Nanobody designs against HypC

The target is the hydrogenase isoenzymes formation protein HypC from the Asgard group: MCLAIPGLVCEIISEKRVMVDITGVRREADTSLLEEPLDVGDYVLVHTGFIIQKLDPEQAKEDLKLWDEILSS

The starting nanobody, numbered sequentially along its chain: QVQLVESGGGLVQPGGSLRLSCAASGSTGHFVLMGWYRQAPGEQRESVASMLDDGSTLYADSVKGRFTISRDNAKNTVALQMNSLKPEDTAVYYCHALRIEDDEADQYWGQGTQVTVSS

A model of the two together, with the target as the first chain:
């Protein structure tokens, strides 16, 4: 079982690939499982390199804040 | 091969309730996400509710507090309890599932079930 992690789309690489900022680390993600279009600034949920859901911005910002607090020492 | 079959749609008055169910049949496997989308006439399909395999849930703002998603991973079923229904909830509701294994990803859709909220 792998965790699904929220991230912020920071670059559109191609029709099927975007760059996502996940807790300060940028990783490519595959968009082929998502029916909705993505733009820079959208929040997404990423599982094993695939975007599985587009997130509500307010909920995503809260989730990312919690992740950032957990990972801070 | 996987098939998703929905049930539970229908006509209901505003303020009423419906429970949608979806069962996955076919190949065994692990769904990382099961959930529901809906599409009203002339609009884009939108996510309504999803449940991940760790039990976490995601809801559209428009349905929070009124809809509850549940999942039986052993039976590969997902259900959506819809309470306090409003006319704007009228749409075709689609069961949706994602499977991601060994760097292969598949998505599956049901044929849809109509929900109509009207007097």
């Amino acid at each position: 079982m792998c965790l699904a992690i929220p991230g912020l789309v920071c670059e559109i690489i191609s029709e099927k690939r975007v760059m996502v900022d996940i807790t300060g680390v940028r990783r490519e993600a595959d968009t082929s499982l998502l029916e909705e279009p993505l733009d820079v600034g959208d929040y997404v949920l990423v599982h094993t390199g695939f975007i599985i859901q587009k997130l509500d911005p307010e909920q995503a910002k809260e989730d990312l804040k919690l992740w950032d607090e957990i990972l801070s020492s | 091969q996987v098939q998703l079959v929905e049930s539970g749609g229908g006509l209901v008055q505003p303020g009423g309730s419906l429970r949608l169910s979806c069962a996955a049949s076919g190949s065994t496997g692990h769904f990382v996400l099961m959930g529901w989308y809906r599409q009203a006439p002339g609009e884009q399909r939108e996510s309504v509710a999803s449940m991940l395999d760790d039990g976490s849930t995601l809801y559209a703002d428009s349905v929070k507090g009124r809809f509850t998603i549940s999942r039986d991973n052993a039976k590969n079923t997902v259900a959506l309890q819809m309470n306090s229904l409003k006319p704007e909830d009228t749409a075709v509701y689609y069961c949706h599932a994602l499977r991601i294994e060994d760097d292969e990803a598949d998505q599956y859709w049901g044929q849809g079930t109509q929900v109509t909220v009207s007097s």

All structures and binding outcomes here are computational predictions, and none has been measured.

1. Swapping alanine 105 to valine in the nanobody's CDR3 was predicted to be damaging. Ala105 had rested against the target's Leu33 and Phe50, and the variant could not be placed reliably. There may be too little room here for a branched side chain. The starting design remained the baseline.

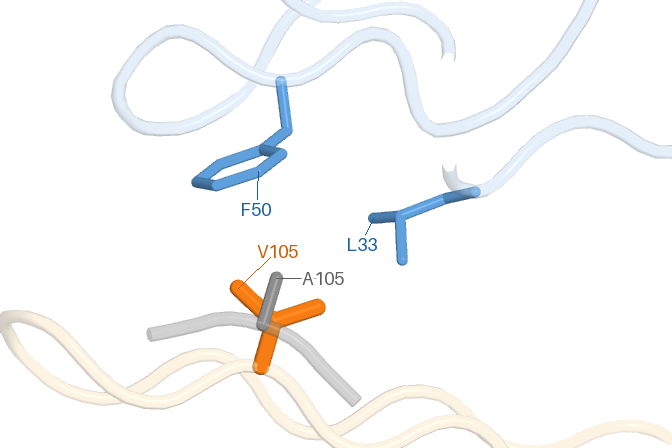
Alanine 105 to valine beside Leu33 and Phe50, with the old side chain gray, the new one orange and target residues blue. The close-ups each come from a single predicted structure, whose polar contacts are dashed; a bond that most other predictions lack is treated as absent in the text.

2. This design changed aspartate 54 to threonine in CDR2, with alanine 105 to histidine and aspartate 106 to glutamate in CDR3. It was expected to hurt binding, and its placement was uncertain. Both aspartates had only grazed the target, so crowding at 105 seems a likely cause, though untested alone.

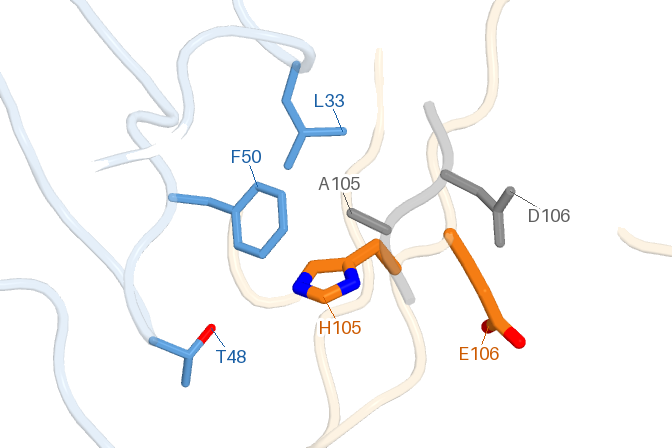
Alanine 105 to histidine and aspartate 106 to glutamate, with target Leu33, Thr48 and Phe50.

3. Leucine 52 to valine, in CDR2, was predicted to be tolerated. The shorter side chain traded the target's Leu45 for Ile52, while the nanobody's Ile100 lost touch with target His47. With no net gain, the baseline kept leucine.

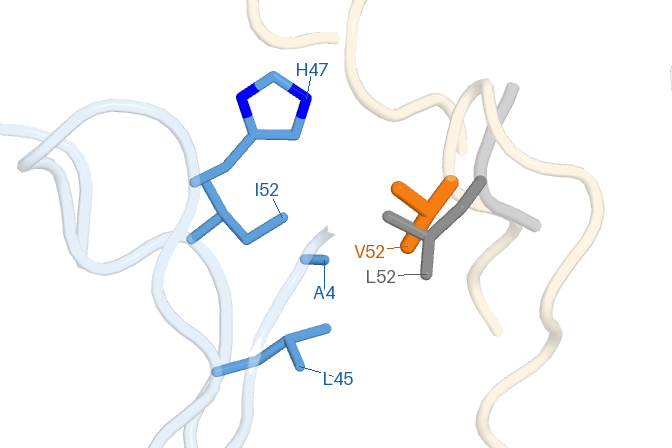
Leucine 52 to valine, with target Ala4, Leu45, His47 and Ile52.

4. Leucine 58 to tyrosine, also in CDR2, was predicted to strengthen binding. The ring kept leucine's contacts with target Gln53 and Leu55 and added Leu45 and Gln59, suggesting that a broad aromatic side chain covers this partly polar surface better. In the framework, Tyr37 met target Glu35, and Lys64 formed a salt bridge with target Asp56. This became the baseline.

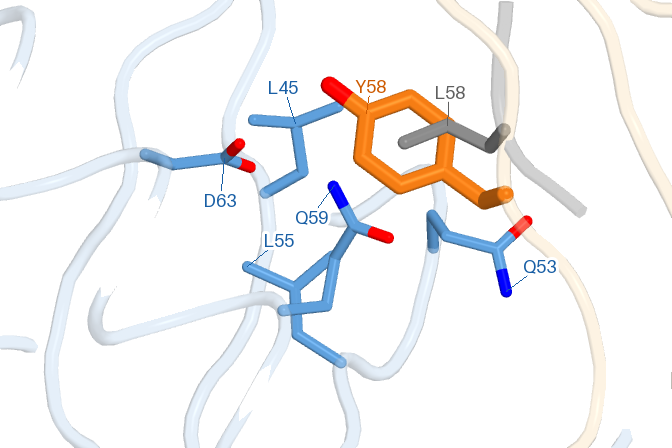
Leucine 58 to tyrosine, with target Leu45, Gln53, Leu55, Gln59 and Asp63.

5. Two CDR3 swaps, leucine 98 to phenylalanine and isoleucine 100 to leucine, were together predicted to be very damaging. Leu98 had sat against target Leu33 and Ile52, and Ile100 against Leu33, His47 and Phe50. No dependable complex emerged. Both replacements are hydrophobic, so shape probably matters at one or both positions.

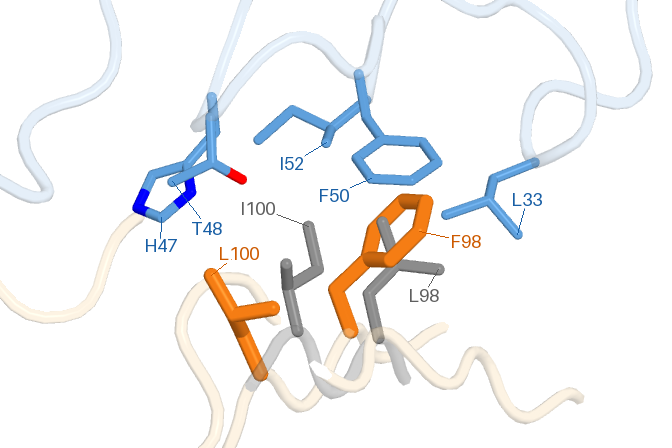
Leucine 98 to phenylalanine and isoleucine 100 to leucine, with target Leu33, His47, Phe50 and Ile52.

6. Pairing leucine 33 to isoleucine in CDR1 with leucine 52 to lysine in CDR2 was expected to hurt binding badly. The leucines had contacted target Ile52 and Leu45, respectively, and the variant found no convincing position. Either the shifted branch at 33 or a long, charged side chain at 52 could be responsible.

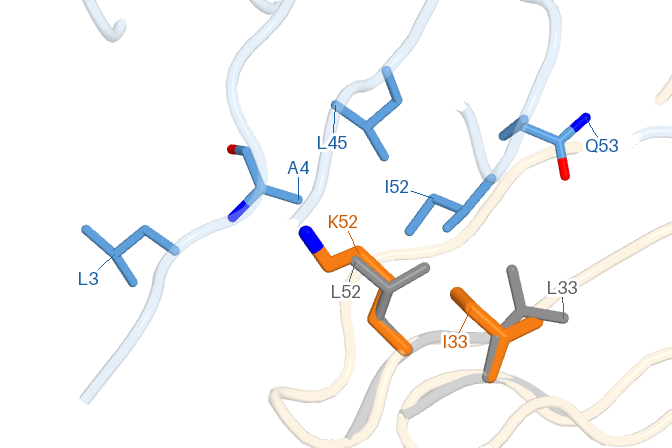
Leucine 33 to isoleucine and leucine 52 to lysine, overlaid on the earlier pose near target Leu45 and Ile52.

7. Three CDR2 swaps came together: serine 50 to glutamate, leucine 52 to phenylalanine and tyrosine 58 to methionine. They were predicted to weaken binding sharply, leaving the arrangement unresolved. Ser50 had hydrogen-bonded to target Gln53, beside the surface covered by Leu52 and Tyr58. Enlarging two side chains while removing the tyrosine ring may have spoiled that fit.

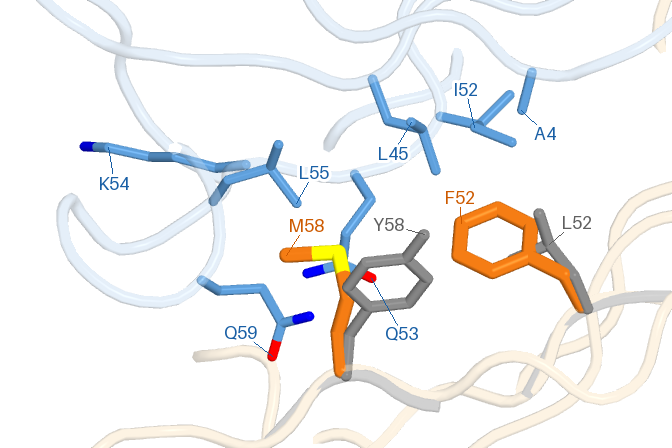
Leucine 52 to phenylalanine and tyrosine 58 to methionine, overlaid on the earlier pose near target Leu45, Ile52, Gln53 and Leu55.

8. On its own, leucine 98 to aspartate in CDR3 was predicted to be severely damaging. The variant had no reliable placement. Leucine had lain against target Leu33 and Ile52, where a carboxylate would presumably give up water without finding a polar partner.

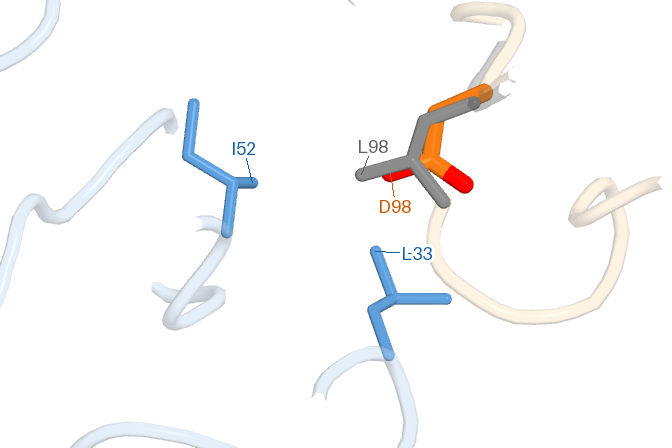
Leucine 98 to aspartate, overlaid on the earlier pose beside target Leu33 and Ile52.

9. Serine 50 to asparagine in CDR2, with leucine 98 to valine in CDR3, was expected to hurt binding. Asn50 touched target Gln53 without serine's hydrogen bond, and Val98 reached target Leu33 but no longer Ile52. The Lys64 salt bridge also went, as did the nanobody's contacts from Tyr37 to Glu35 and from Ile100 to Leu33. Both swaps gave something up, so either may have contributed.

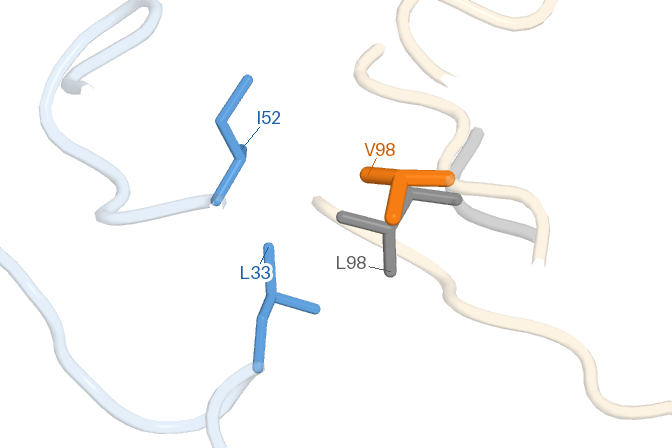
Leucine 98 to valine, with target Leu33 and Ile52.

10. Alanine 105 to glycine, in CDR3, was predicted to be advantageous. Glycine merely brushed target Leu33 and Phe50, which alanine had leaned on, so the contacts do not explain the gain. Given the earlier result with valine, the loop may benefit from extra room or backbone freedom. Gly105 joined the baseline.

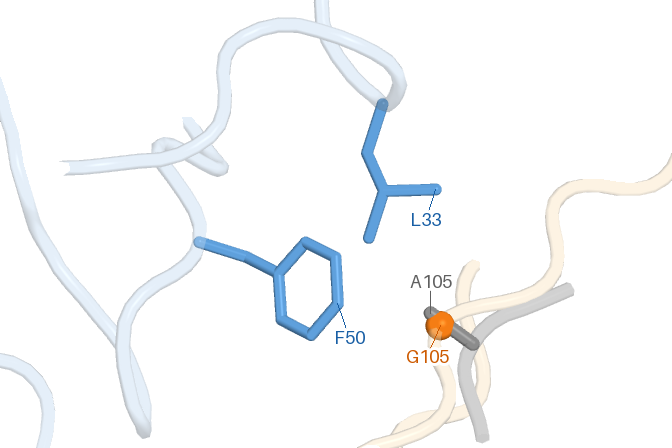
Alanine 105 to glycine, with target Leu33 and Phe50.

11. Tyrosine 58 to aspartate, in CDR2, was predicted to weaken binding. In this baseline the tyrosine covered target Leu45, Gln53, Leu55 and Gln59 and hydrogen-bonded to Asp63, whereas aspartate only skimmed Gln53. The nanobody's Leu52 also lost target Ile52, and the Lys64 salt bridge broke. A short acid seems poorly suited to a wide patch near the target's own aspartates.

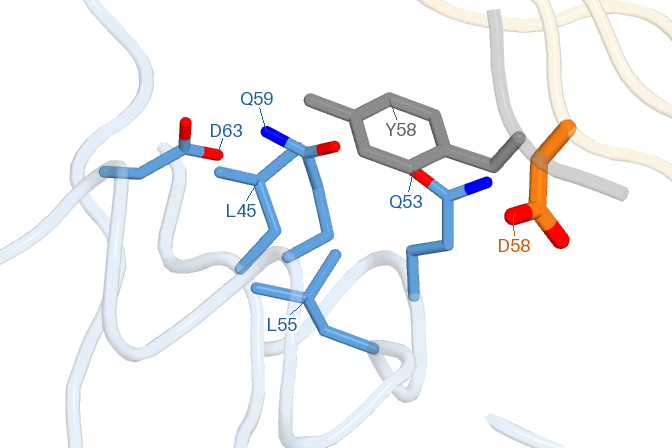
Tyrosine 58 to aspartate, with target Leu45, Gln53, Leu55, Gln59 and Asp63.

12. Within CDR3, isoleucine 100 to phenylalanine and aspartate 103 to valine were expected to hurt binding greatly. No trustworthy complex was obtained. Ile100 had nestled among target Leu33, His47 and Phe50, while Asp103 scarcely reached Phe50. That makes the bulkier ring the likelier culprit, although neither swap was tried separately.

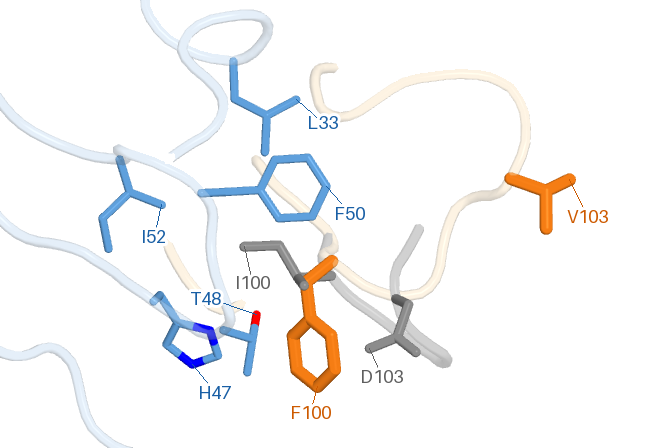
Isoleucine 100 to phenylalanine and aspartate 103 to valine, overlaid on the earlier pose near target Leu33, His47 and Phe50.

13. This design combined leucine 52 to aspartate and tyrosine 58 to proline in CDR2 with glycine 105 to phenylalanine in CDR3. The prediction was for much weaker binding, with no settled orientation. Leu52 had touched target Leu45 and Ile52. Proline removed the wide-reaching tyrosine ring, and phenylalanine added bulk where even valine had fared poorly, so several causes are plausible.

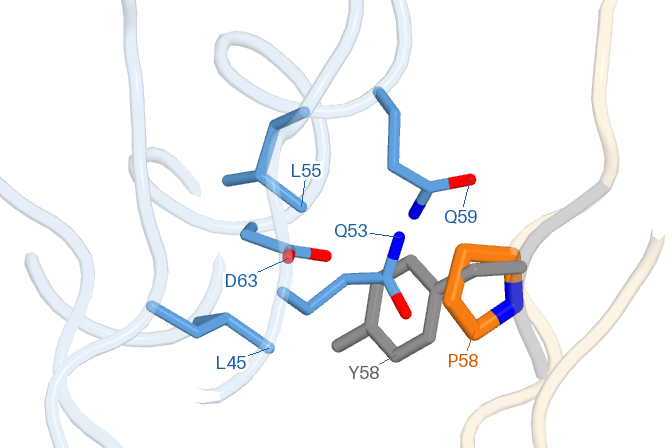
Tyrosine 58 to proline, overlaid on the earlier pose near target Leu45, Gln53, Leu55, Gln59 and Asp63.

14. Leucine 98 to glycine, in CDR3, was predicted to be damaging. Glycine lost target Ile52 and hardly reached Leu33, and the nanobody shifted. Its Gln107 gained a contact with target Ser32, but its Val32, Leu33 and Tyr58 came away from target His47, Ile52 and Leu55, respectively. Leu98 appears to steady the wider interface.

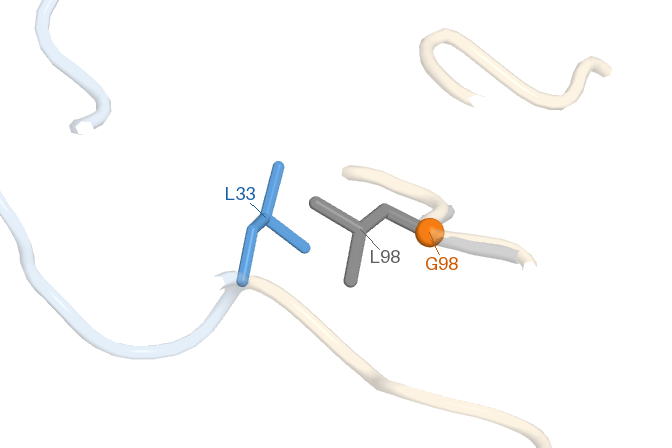
Leucine 98 to glycine beside target Leu33, with the old binder overlaid on the new pose.

15. Glutamine 107 to leucine, in CDR3, was expected to make little difference to binding. Glutamine had touched target Leu33 and hydrogen-bonded to Glu35 and the Ser32 backbone. Leucine lay against Leu33 and Glu35 without those bonds, and the nanobody's Tyr37 lost Glu35. Nonpolar contact may have offset the losses, and the baseline stayed as it was.

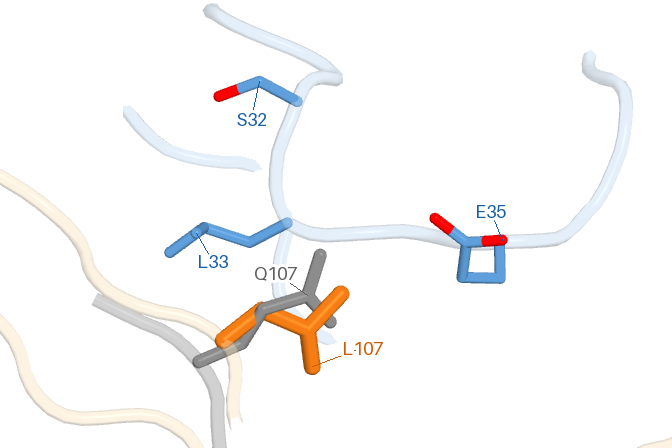
Glutamine 107 to leucine, with target Ser32, Leu33 and Glu35.

16. Glutamate 104 to histidine and glutamine 107 to lysine, both in CDR3, were predicted to strengthen binding. Lys107 kept the contacts with target Ser32 and Leu33 and replaced the hydrogen bond to Glu35 with a salt bridge. Framework Tyr37 gained contact and a hydrogen bond with target Glu36. His104, like the glutamate, only grazed target Phe50. The salt bridge is an appealing explanation, but removing a negative charge could also suit this acidic target. Both swaps entered the baseline.

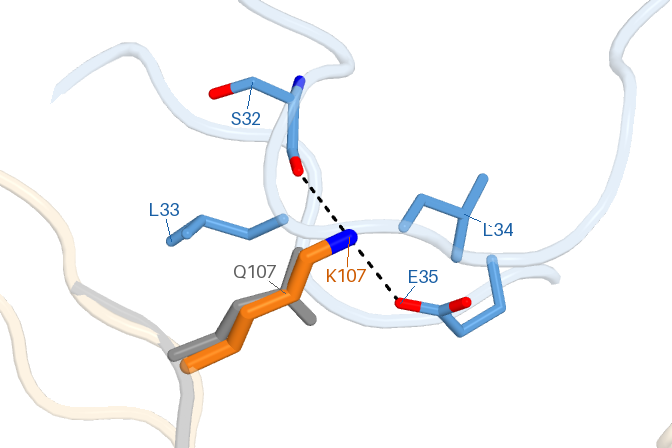
Glutamine 107 to lysine, with target Ser32, Leu33, Leu34 and Glu35.

17. Valine 32 to tyrosine in CDR1, plus histidine 96 to phenylalanine and lysine 107 to isoleucine in CDR3, was expected to hurt binding severely. The variant could not be positioned with confidence. Val32 had sat against target His47, where tyrosine may be too large, and isoleucine cannot form lysine's salt bridge. His96 had no consistent target contact, though an indirect effect is possible.

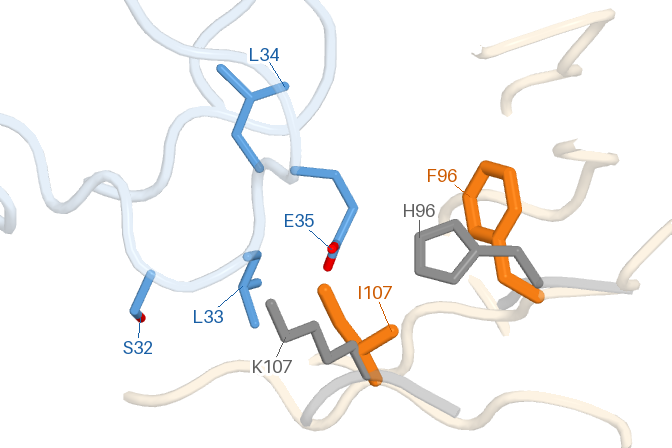
Histidine 96 to phenylalanine and lysine 107 to isoleucine, overlaid on the earlier pose near target Ser32, Leu33 and Glu35.

18. Serine 50 to methionine in CDR2 was joined by leucine 98 to glycine and aspartate 103 to tyrosine in CDR3. The set was predicted to be highly damaging and gave no credible complex. Gly98 had already been unfavorable alone. Losing serine's hydrogen bond to target Gln53, or adding a ring near target Phe50, may have compounded that.

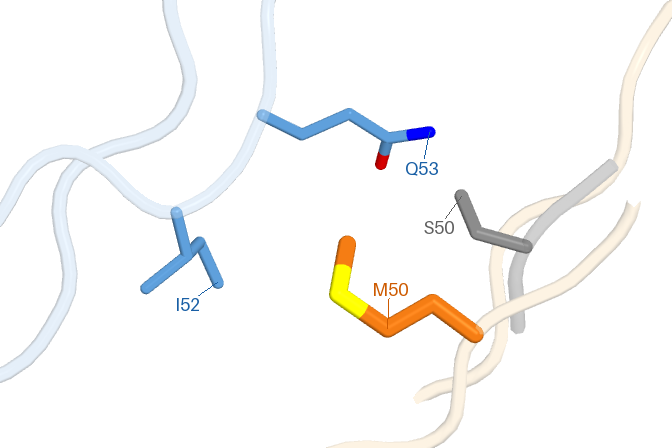
Serine 50 to methionine, with target Ile52 and Gln53.

19. Phenylalanine 31 to leucine in CDR1, with leucine 52 to aspartate and aspartate 54 to glycine in CDR2, was expected to help binding. Positions 31 and 54 had no lasting target contact before or after. Asp52 gave up leucine's contact with target Ile52 and only brushed Ala4 and Leu45. Nearby, the nanobody's Asp53 gained a hydrogen bond to target His47, and Thr57 a backbone hydrogen bond with target Gln59, while Tyr58 lost its bond to Asp63. CDR2 may have settled differently, but no single swap can be credited. All three were kept.

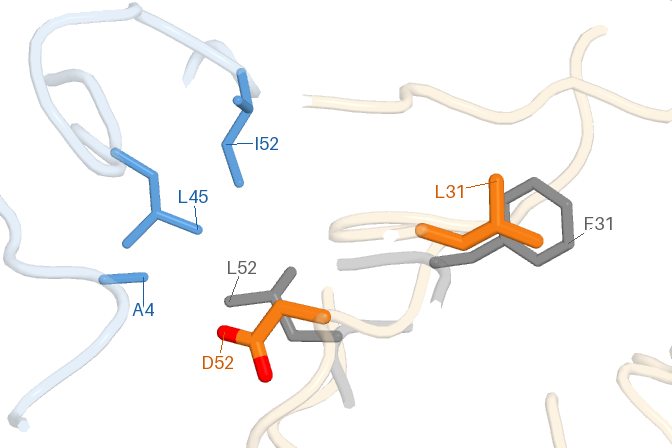
Phenylalanine 31 to leucine and leucine 52 to aspartate, with target Ala4, Leu45 and Ile52.

That last design was the best overall, carrying Leu31, Asp52, Gly54, Tyr58, His104, Gly105 and Lys107. It was predicted to bind far better than the start, with moderate confidence in the modelled interface.

Its sequence: QVQLVESGGGLVQPGGSLRLSCAASGSTGHLVLMGWYRQAPGEQRESVASMDDGGSTYYADSVKGRFTISRDNAKNTVALQMNSLKPEDTAVYYCHALRIEDDHGDKYWGQGTQVTVSS

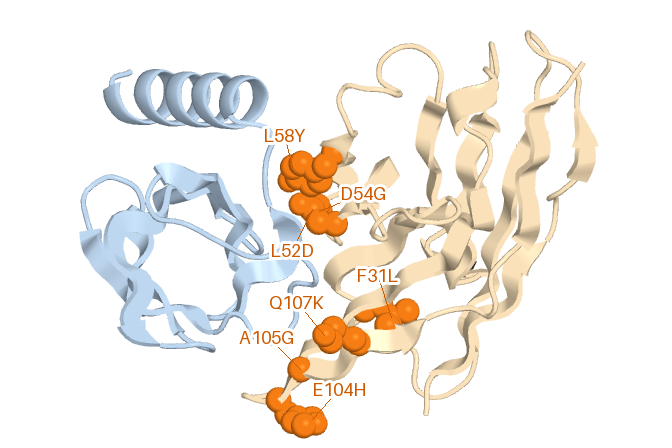
The final complex, with the target pale blue, the nanobody pale orange and side chains that differ from the start as orange spheres.

For this target, the predictions favor well-fitted aliphatic side chains over its Leu33, His47, Phe50 and Ile52. The nanobody supplies Val32, Leu33, Leu98 and Ile100, with the clearest evidence for Leu98. They also favor tyrosine at 58, spanning target Leu45, Gln53, Leu55 and Gln59, and glycine at 105.

Around that core, the favored design has polar partners: Ser50 for target Gln53, Asp53 for His47, Tyr37 for Glu36, and Lys64 and Lys107 for Asp56 and Glu35, though their separate contributions are unknown. Position 52 need not be hydrophobic, at least alongside Leu31 and Gly54.

The predictions argue against an acid at 58 or 98, removing the side chain at 98, and adding bulk at 105. Replacing the nanobody's Val32, Leu33, Ser50 or Ile100 also looks risky, although those positions were only changed in combination with others.